Scientist: How does a binder cover a hydrophobic patch with acidic side chains on one edge and an arginine and a histidine on another? That is the problem at this site on fungal Pre-mRNA-splicing factor 38.

The target is: MPRDDVVRADARRFLDNRGTSAALAANGLNPATIMEKAVRDRIVDSYFYQEQCFGVNEADVVDRVVEHVSFVGGTHGAAQKPSPFLCLAFKLLELAPADAVVDAYLARGGDHFKYLRALACFYVRLTRPAPGVYTALEPFLADRRKLRRKGRTGAVSLTYMDEFVDDLLHKDRVCATSLWKMPSRDVLEDLEVLEPRVSPLGDLEDLLEEDEEAGGGAERENGGANESGEVSEHDAEQRSTRSRSRSRSRSP

The starting minibinder is: QPPGFTPEEIEALLQILSAMLRAVMKKAKDKDDDDDDDDDDDDDEDIIEILIAIIIVLMYLARSSSQ

Predicted starting complex, target first:
């Protein structure tokens, strides 16, 4: 096909035939085209996408993340093999889930399943307007859970949820995906579309009063008494106060 | 003032929250899986309780809209 001409609602960006009936994003971007074509082609041709991502809906994505995602990452190796994380991010881009669904991944799913939170954070960063990205992701700068990360060579290293979120907010490329340039937080505060960040201690009562309207029982971080902790080590690490046991081999 | 979810959003939320509940219950039953997670403690029951409560509220909202 020629470029995306003539047609203003260029559904081909969603419907590269393997994306089925996904709708355009509200900002006019086909979220699937956020990933580079070479990466998209590797994803749709990969065994993981074809076996585990084709035909799935937003609920199936939860199951796939829980079963198959044990690290964040983009593509790796000489063949540029896409990670399950990246494949599922692409599936979300094809599905274009409602914000309420993504918010549930961030909060309810993510309290217990850290890679679901990481995936949802990545999706939000790719698809939402800048004030929404800051608002949705900044609470997770307090999430210190360990994540495994697979780099371009296939080497697995340690990172953390807060570092991953910080990368999403400040880097220009994460997980083989170029991140669109957001205005800085300072600019958005000057335009009064984003409130300044406040001290967590001095204003808790005010914050509680303002957010009691959050539907779905979603308080940002009462997390059933604790934020759920997953540790990315087979060796069962001491959890950081909440749900607490993954295989934790401790080197005290 | 609760957020105005559409019926489609309510249905999608019910499906994903049910999937999350199922996953938490499976994790609590199986304990350690093959990754290096070491979380299999009491927080599973807390999150299960919260998910069930949210599911019940959403089912109520879905029925109220079919009044």
């Amino acid at each position: 096909m020629p470029r995306d001409d003539v047609v203003r609602a260029d559904a081909r960006r969603f419907l590269d035939n393997r994306g089925t009936s996904a709708a355009l994003a509200a900002n006019g971007l086909n979220p699937a085209t956020i990933m580079e074509k070479a990466v998209r082609d590797r994803i749709v041709d990969s065994y993981f996408y074809q076996e585990q991502c084709f035909g799935v809906n937003e609920a199936d994505v939860v199951d796939r993340v829980v079963e198959h995602v044990s690290f964040v990452g983009g593509t790796h190796g000489a063949a540029q093999k896409p990670s399950p994380f990246l494949c599922l991010a692409f599936k979300l881009l094809e599905l274009a889930p409602a914000d309420a669904v993504v918010d549930a991944y961030l909060a309810r799913g993510g309290d217990h399943f850290k890679y679901l939170r990481a995936l949802a954070c990545f999706y939000v960063r790719l698809t939402r307007p800048a004030p929404g990205v800051y608002t949705a992701l900044e609470p997770f700068l307090a999430d210190r859970r360990k994540l495994r990360r697979k780099g371009r060579t296939g080497a697995v290293s340690l990172t953390y949820m807060d570092e991953f979120v910080d990368d999403l907010l400040h880097k220009d490329r994460v997980c083989a995906t170029s991140l669109w340039k957001m205005p800085s937080r300072d600019v958005l505060e000057d335009l009064e579309v984003l409130e300044p960040r406040v001290s967590p201690l001095g204003d808790l009562e005010d914050l509680l009063e303002e957010d009691e309207e959050a539907g779905g029982g979603a308080e940002r971080e009462n997390g059933g008494a604790n934020e759920s902790g997953e540790v990315s080590e087979h060796d069962a690490e001491q959890r950081s106060t909440r749900s607490r046991s993954r295989s934790r081999s401790r080197s005290p | 003032q609760p957020p105005g979810f559409t019926p489609e959003e309510i249905e999608a939320l019910l499906q994903i929250l049910s999937a999350m509940l199922r996953a938490v219950m499976k994790k609590a039953k199986d304990k350690d899986d093959d990754d290096d997670d070491d979380d299999d403690d009491d927080d599973d029951e807390d999150i299960i309780e919260i998910l069930i409560a949210i599911i019940i509220v959403l089912m109520y909202l879905a029925r109220s809209s079919s009044q």

Colleague: None of these binders has been made or tested, so every structure and outcome is a prediction. Initially, the binder's first helix lays Leu13, Ile16 and Met20 along a target surface that includes Ala100, Val101, Tyr105 and Val62. Its second helix rests against target Arg108.

Scientist: Is binding preserved with glutamate in place of the binder's Asp46?

Colleague: Preserved and greatly improved, in the prediction. Aspartate has no lasting contact, whereas the longer glutamate hydrogen-bonds to the backbone of target Gly110 and lies against that residue and Phe113. The binder also docks differently, so the gain may not come from that bond itself. This mutant becomes the incumbent, on which further edits build.

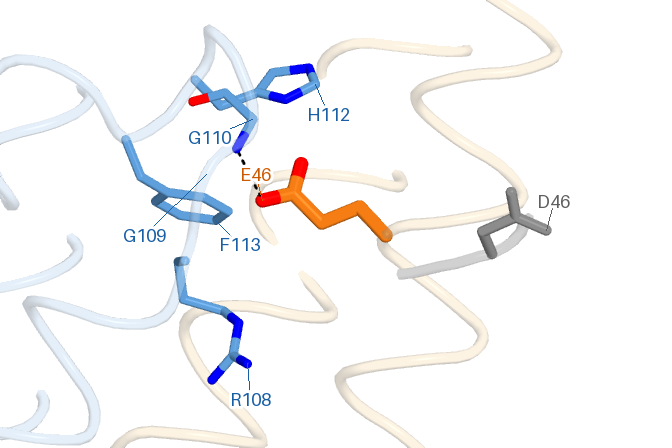
Glutamate (new, orange) in place of Asp46 (old, gray, overlaid on the new pose), with target Gly110 and Phe113 among the residues in blue. In every panel, a dashed line is a polar contact in that particular model; some don't hold up in repeat predictions, and the text doesn't count them.

Scientist: Does glycine in place of Ala23, with tyrosine in place of Lys26 and valine in place of Asp43, match, exceed or fall short of the incumbent?

Colleague: It is predicted to fall short. Glycine nearly loses alanine's contact with target Val66 and Phe113, tyrosine gives up lysine's salt bridge to target Glu67, and valine loses a faint contact with target His112. Glycine also tends to weaken helices, but the edits' effects can't be separated.

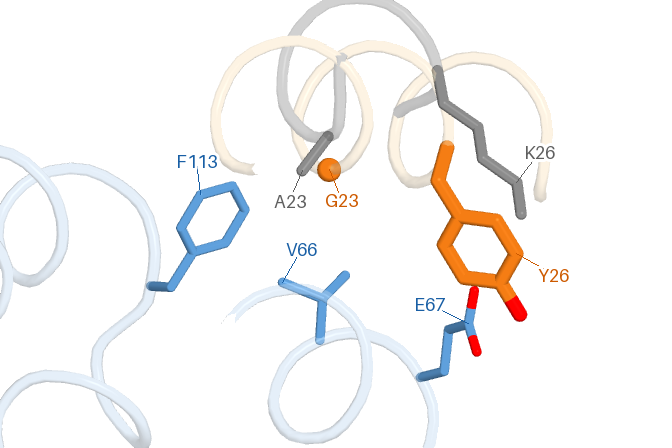
Glycine in place of Ala23 and tyrosine in place of Lys26, near target Val66, Glu67 and Phe113.

Scientist: Is binding lost with threonine in place of Ile55?

Colleague: No, predicted binding is about the same. Neither side chain engages the target, which probably explains the tolerance. The incumbent stays.

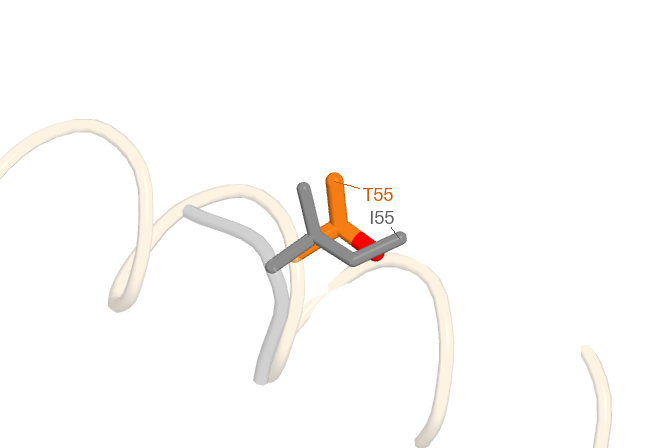
Threonine in place of Ile55, with no target residue nearby.

Scientist: Where does a mutant land with aspartate in place of Glu8, methionine in place of Leu13 and alanine in place of Leu17?

Colleague: Far below the incumbent, as modelled. Position 8 stays off the target, methionine still meets target Ala100, and alanine loses leucine's light touch on target Arg108. The binder shifts, pulling its Phe5 and Glu9 off target Ala100 and Ala98, so together the edits may unseat that end.

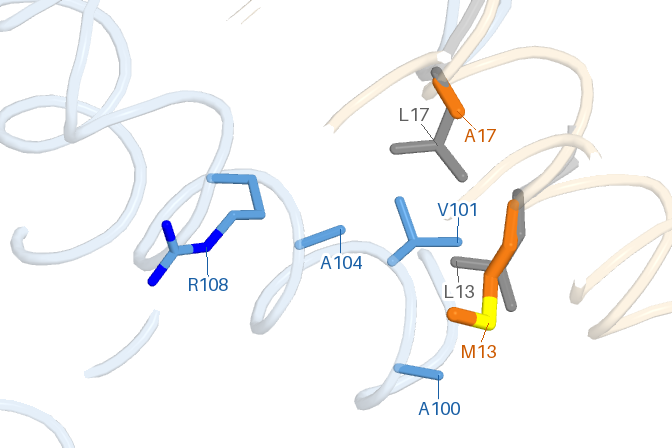
Methionine in place of Leu13 and alanine in place of Leu17, near target Ala100 and Arg108.

Scientist: Is binding preserved with tyrosine in place of Ala23, serine in place of Lys27 and valine in place of Glu46?

Colleague: No, it's predicted to drop. Tyrosine trades target Phe113 for His112, which serine contacts as lysine does. Valine keeps target Phe113, but its side chain cannot hydrogen-bond to Gly110. No single edit can be blamed.

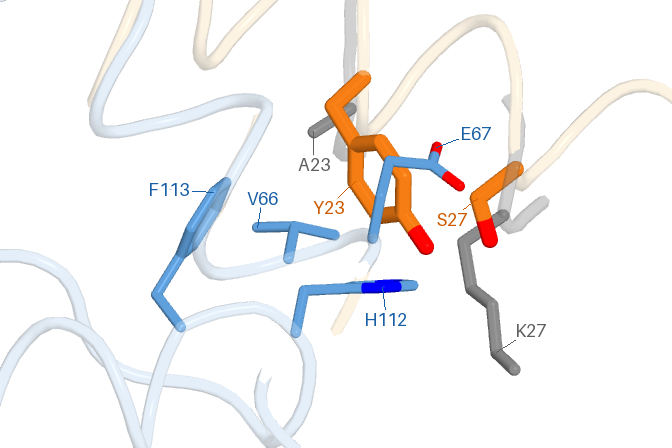
Tyrosine in place of Ala23 and serine in place of Lys27, near target Val66, His112 and Phe113.

Scientist: Does phenylalanine in place of Leu13 retain the incumbent's binding, exceed it or fall short?

Colleague: It falls short in the prediction. The ring keeps target Ala100 and adds Ala104, but binder Phe5 and Glu9 lose their contacts, and binder Ile16 leaves target Glu58. The extra bulk seems to come at its neighbours' expense.

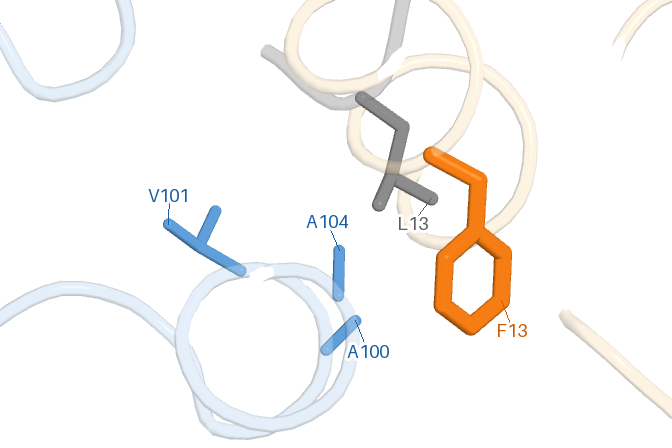
Phenylalanine in place of Leu13, near target Ala100, Val101 and Ala104.

Scientist: Is binding lost with aspartate in place of Glu11?

Colleague: Yes, computed binding declines. Neither residue holds onto the target. The binder shifts, losing its Glu46 hydrogen bond while gaining contacts with target His112 and Arg108, so the contacts give no clear explanation.

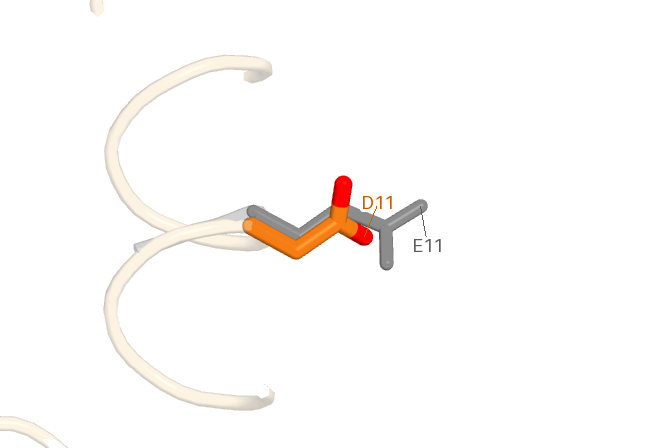
Aspartate in place of Glu11, overlaid in the new pose, with no target residue nearby.

Scientist: Where does isoleucine in place of Glu46 land?

Colleague: On par in predicted binding, so the incumbent keeps glutamate. Isoleucine gives up the bond to target Gly110 but sits against Gly109 and Phe113. That suggests nonpolar contact with this loop can serve as well as the hydrogen bond.

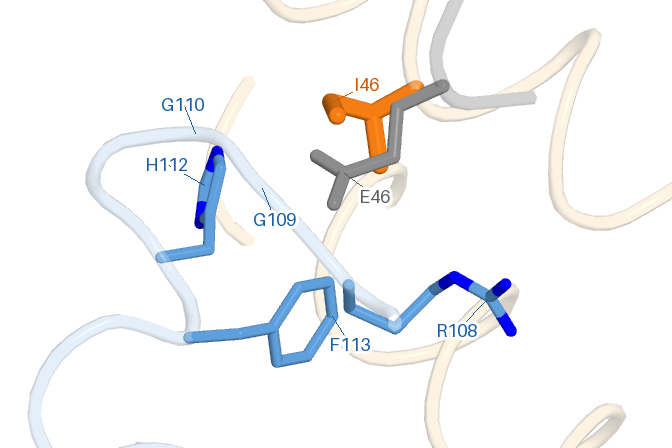
Isoleucine in place of Glu46, near target Gly109, Gly110 and Phe113.

Scientist: Is binding preserved with methionine in place of Ala12, arginine in place of Ala19 and threonine in place of Val24?

Colleague: Preserved and improved, by prediction. Where Ala12 only grazes target Val101, methionine reaches target Asn57, Glu58 and Ala59. Arginine keeps alanine's contact with target Val62 and adds salt bridges to Asp60 and Asp63, a positive charge answering the acidic edge. Threonine loses valine's contact with target Phe113 but stays on His112, now with a hydrogen bond. Any of these could contribute, and all are carried into the new incumbent.

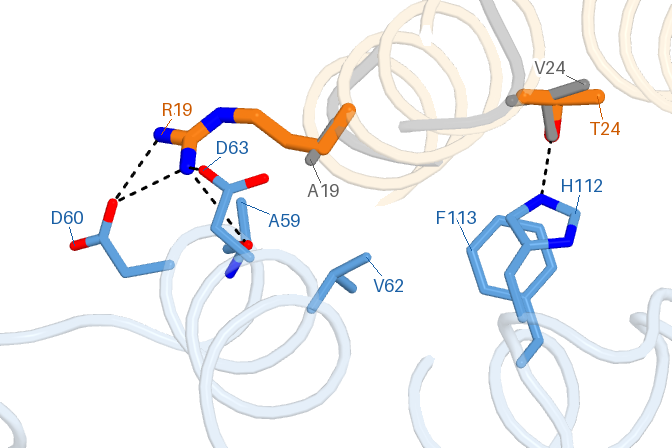
Arginine in place of Ala19 and threonine in place of Val24, near target Asp60, Asp63 and His112.

Scientist: Does glutamate in place of the binder's Tyr60 match, exceed or fall short of that incumbent?

Colleague: It is expected to fall short. Neither side chain has a stable target contact, so the effect looks indirect. In the shifted pose, binder Arg22 pairs with target Asp63, but the second helix loses its Glu46 hydrogen bond and Ile50's contact with target Arg108.

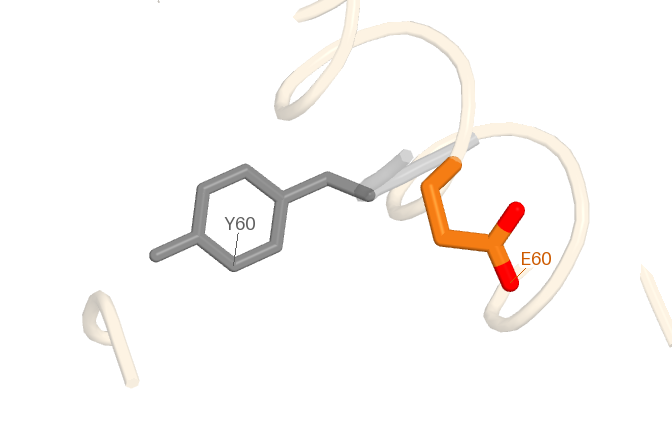
Glutamate in place of Tyr60, overlaid in the new pose, with no target residue nearby.

Scientist: Is binding lost with aspartate in place of Ile52?

Colleague: No, it's preserved in the model. The binder moves, but this position stays clear of the target before and after. The edit isn't kept.

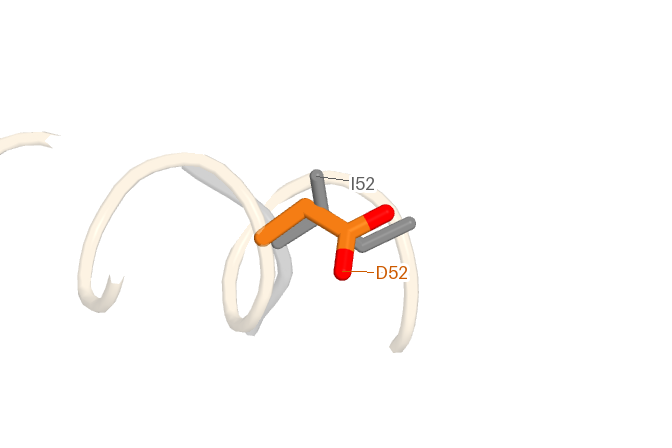
Aspartate in place of Ile52, with no target residue nearby.

Scientist: Where does a mutant land with leucine in place of Gln15, tryptophan in place of Met20 and phenylalanine in place of Tyr60?

Colleague: Far below the incumbent in predicted binding. Leucine firms up a faint contact with target Ala59, and binder position 60 remains unengaged. Tryptophan keeps methionine's target partners, Val62, Tyr105, Arg108 and Phe113, and adds Ala104 and Leu116. The pose shifts, perhaps because a rigid ring fits less well than a flexible chain, though that edit isn't isolated. Touching more residues need not mean fitting better.

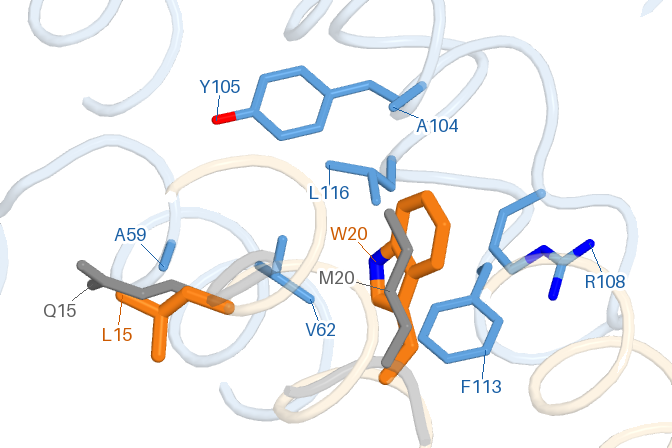
Tryptophan in place of Met20 and leucine in place of Gln15, near target Ala59, Val62, Tyr105 and Phe113.

Scientist: Is binding preserved with phenylalanine in place of Gln1?

Colleague: Yes, essentially preserved, as computed. Neither residue at this end of the chain settles on the target, and the incumbent stands.

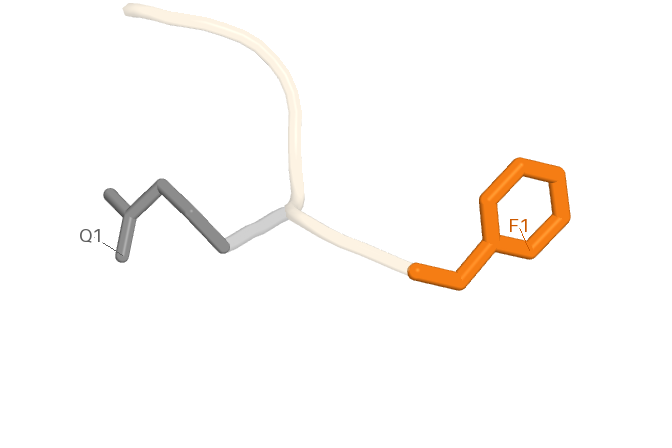
Phenylalanine in place of Gln1, overlaid in the new pose, with no target residue nearby.

Scientist: Take phenylalanine in place of Leu13, methionine in place of Gln15 and phenylalanine in place of Glu49. Does that match, exceed or fall short of the incumbent?

Colleague: Its predicted binding falls far short. Phe13 trades target Val101 for Ala104, methionine settles against target Ala59, and position 49 still only brushes target Arg108. Phe13 is a plausible contributor, since it also does harm alone in the earlier incumbent.

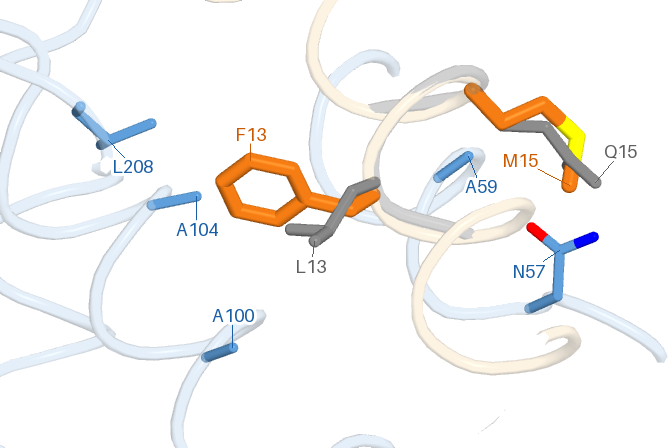
Phenylalanine in place of Leu13 and methionine in place of Gln15, overlaid in the new pose near target Ala59, Ala100 and Ala104.

Scientist: Is binding lost with tyrosine in place of Phe5, tyrosine in place of Arg19 and arginine in place of Asp38?

Colleague: Yes, modelled binding declines. Position 5 keeps target Ala100, and Arg38 merely skims target Gly110 and Asp111. Tyr19 hydrogen-bonds to target Asp60 but forfeits the salt bridges to Asp60 and Asp63. Losing that charge pairing may be the cost, even though binder Glu49 gains a salt bridge to target Arg108.

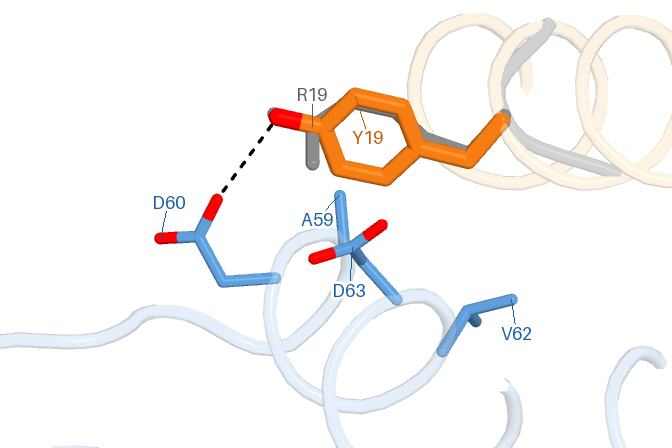
Tyrosine in place of Arg19, near target Ala59, Asp60, Val62 and Asp63.

Scientist: Where does glutamate in place of Asp38 land?

Colleague: Level with the incumbent in the prediction. The charge is unchanged and neither residue makes a lasting target contact. Aspartate stays.

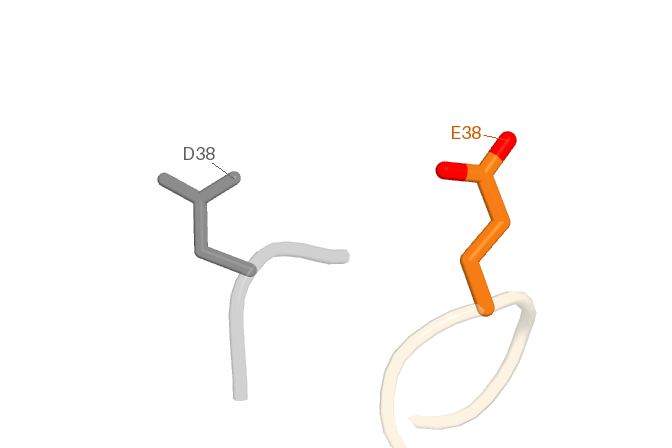
Glutamate in place of Asp38, overlaid in the new pose, with no target residue nearby.

Scientist: Which design is best overall?

Colleague: The one carrying Met12, Arg19, Thr24 and Glu46. It is predicted to bind far better than the start, with a confidently modelled interface.

Its sequence is: QPPGFTPEEIEMLLQILSRMLRATMKKAKDKDDDDDDDDDDDDDEEIIEILIAIIIVLMYLARSSSQ

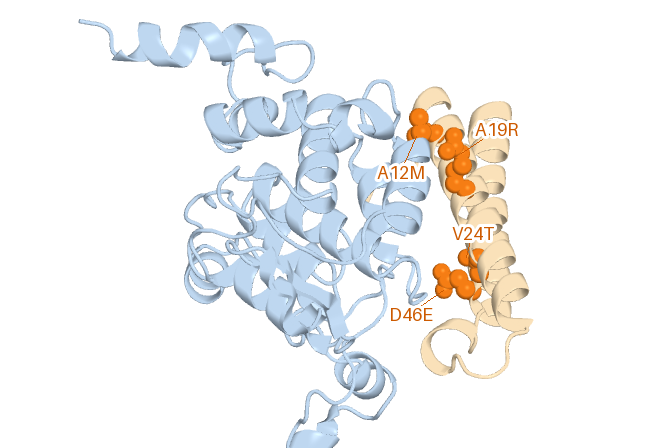
The final complex, with the target pale blue, the binder pale orange and side chains that differ from the start as orange spheres.

Scientist: So what does this target want from a binder?

Colleague: The predictions favor medium-sized nonpolar side chains along the first helix: Met12, Leu13, Ile16 and Met20, with Phe5 and Glu9 seated at one end. At the edges, they favor the combination that puts Arg19 against target Asp60 and Asp63 and Thr24 against target His112. On the second helix, Ile50 rests on target Arg108, and position 46 does well with glutamate or isoleucine reaching the loop around target Gly110.

They disfavor aspartate at binder position 46 and phenylalanine at 13. Tryptophan at 20, tyrosine at 19, and glycine or tyrosine at 23 are suspect, though seen only alongside other edits. Positions away from the interface often tolerate change, but aspartate at 11 and glutamate at 60 both lower predicted binding, so even those need checking.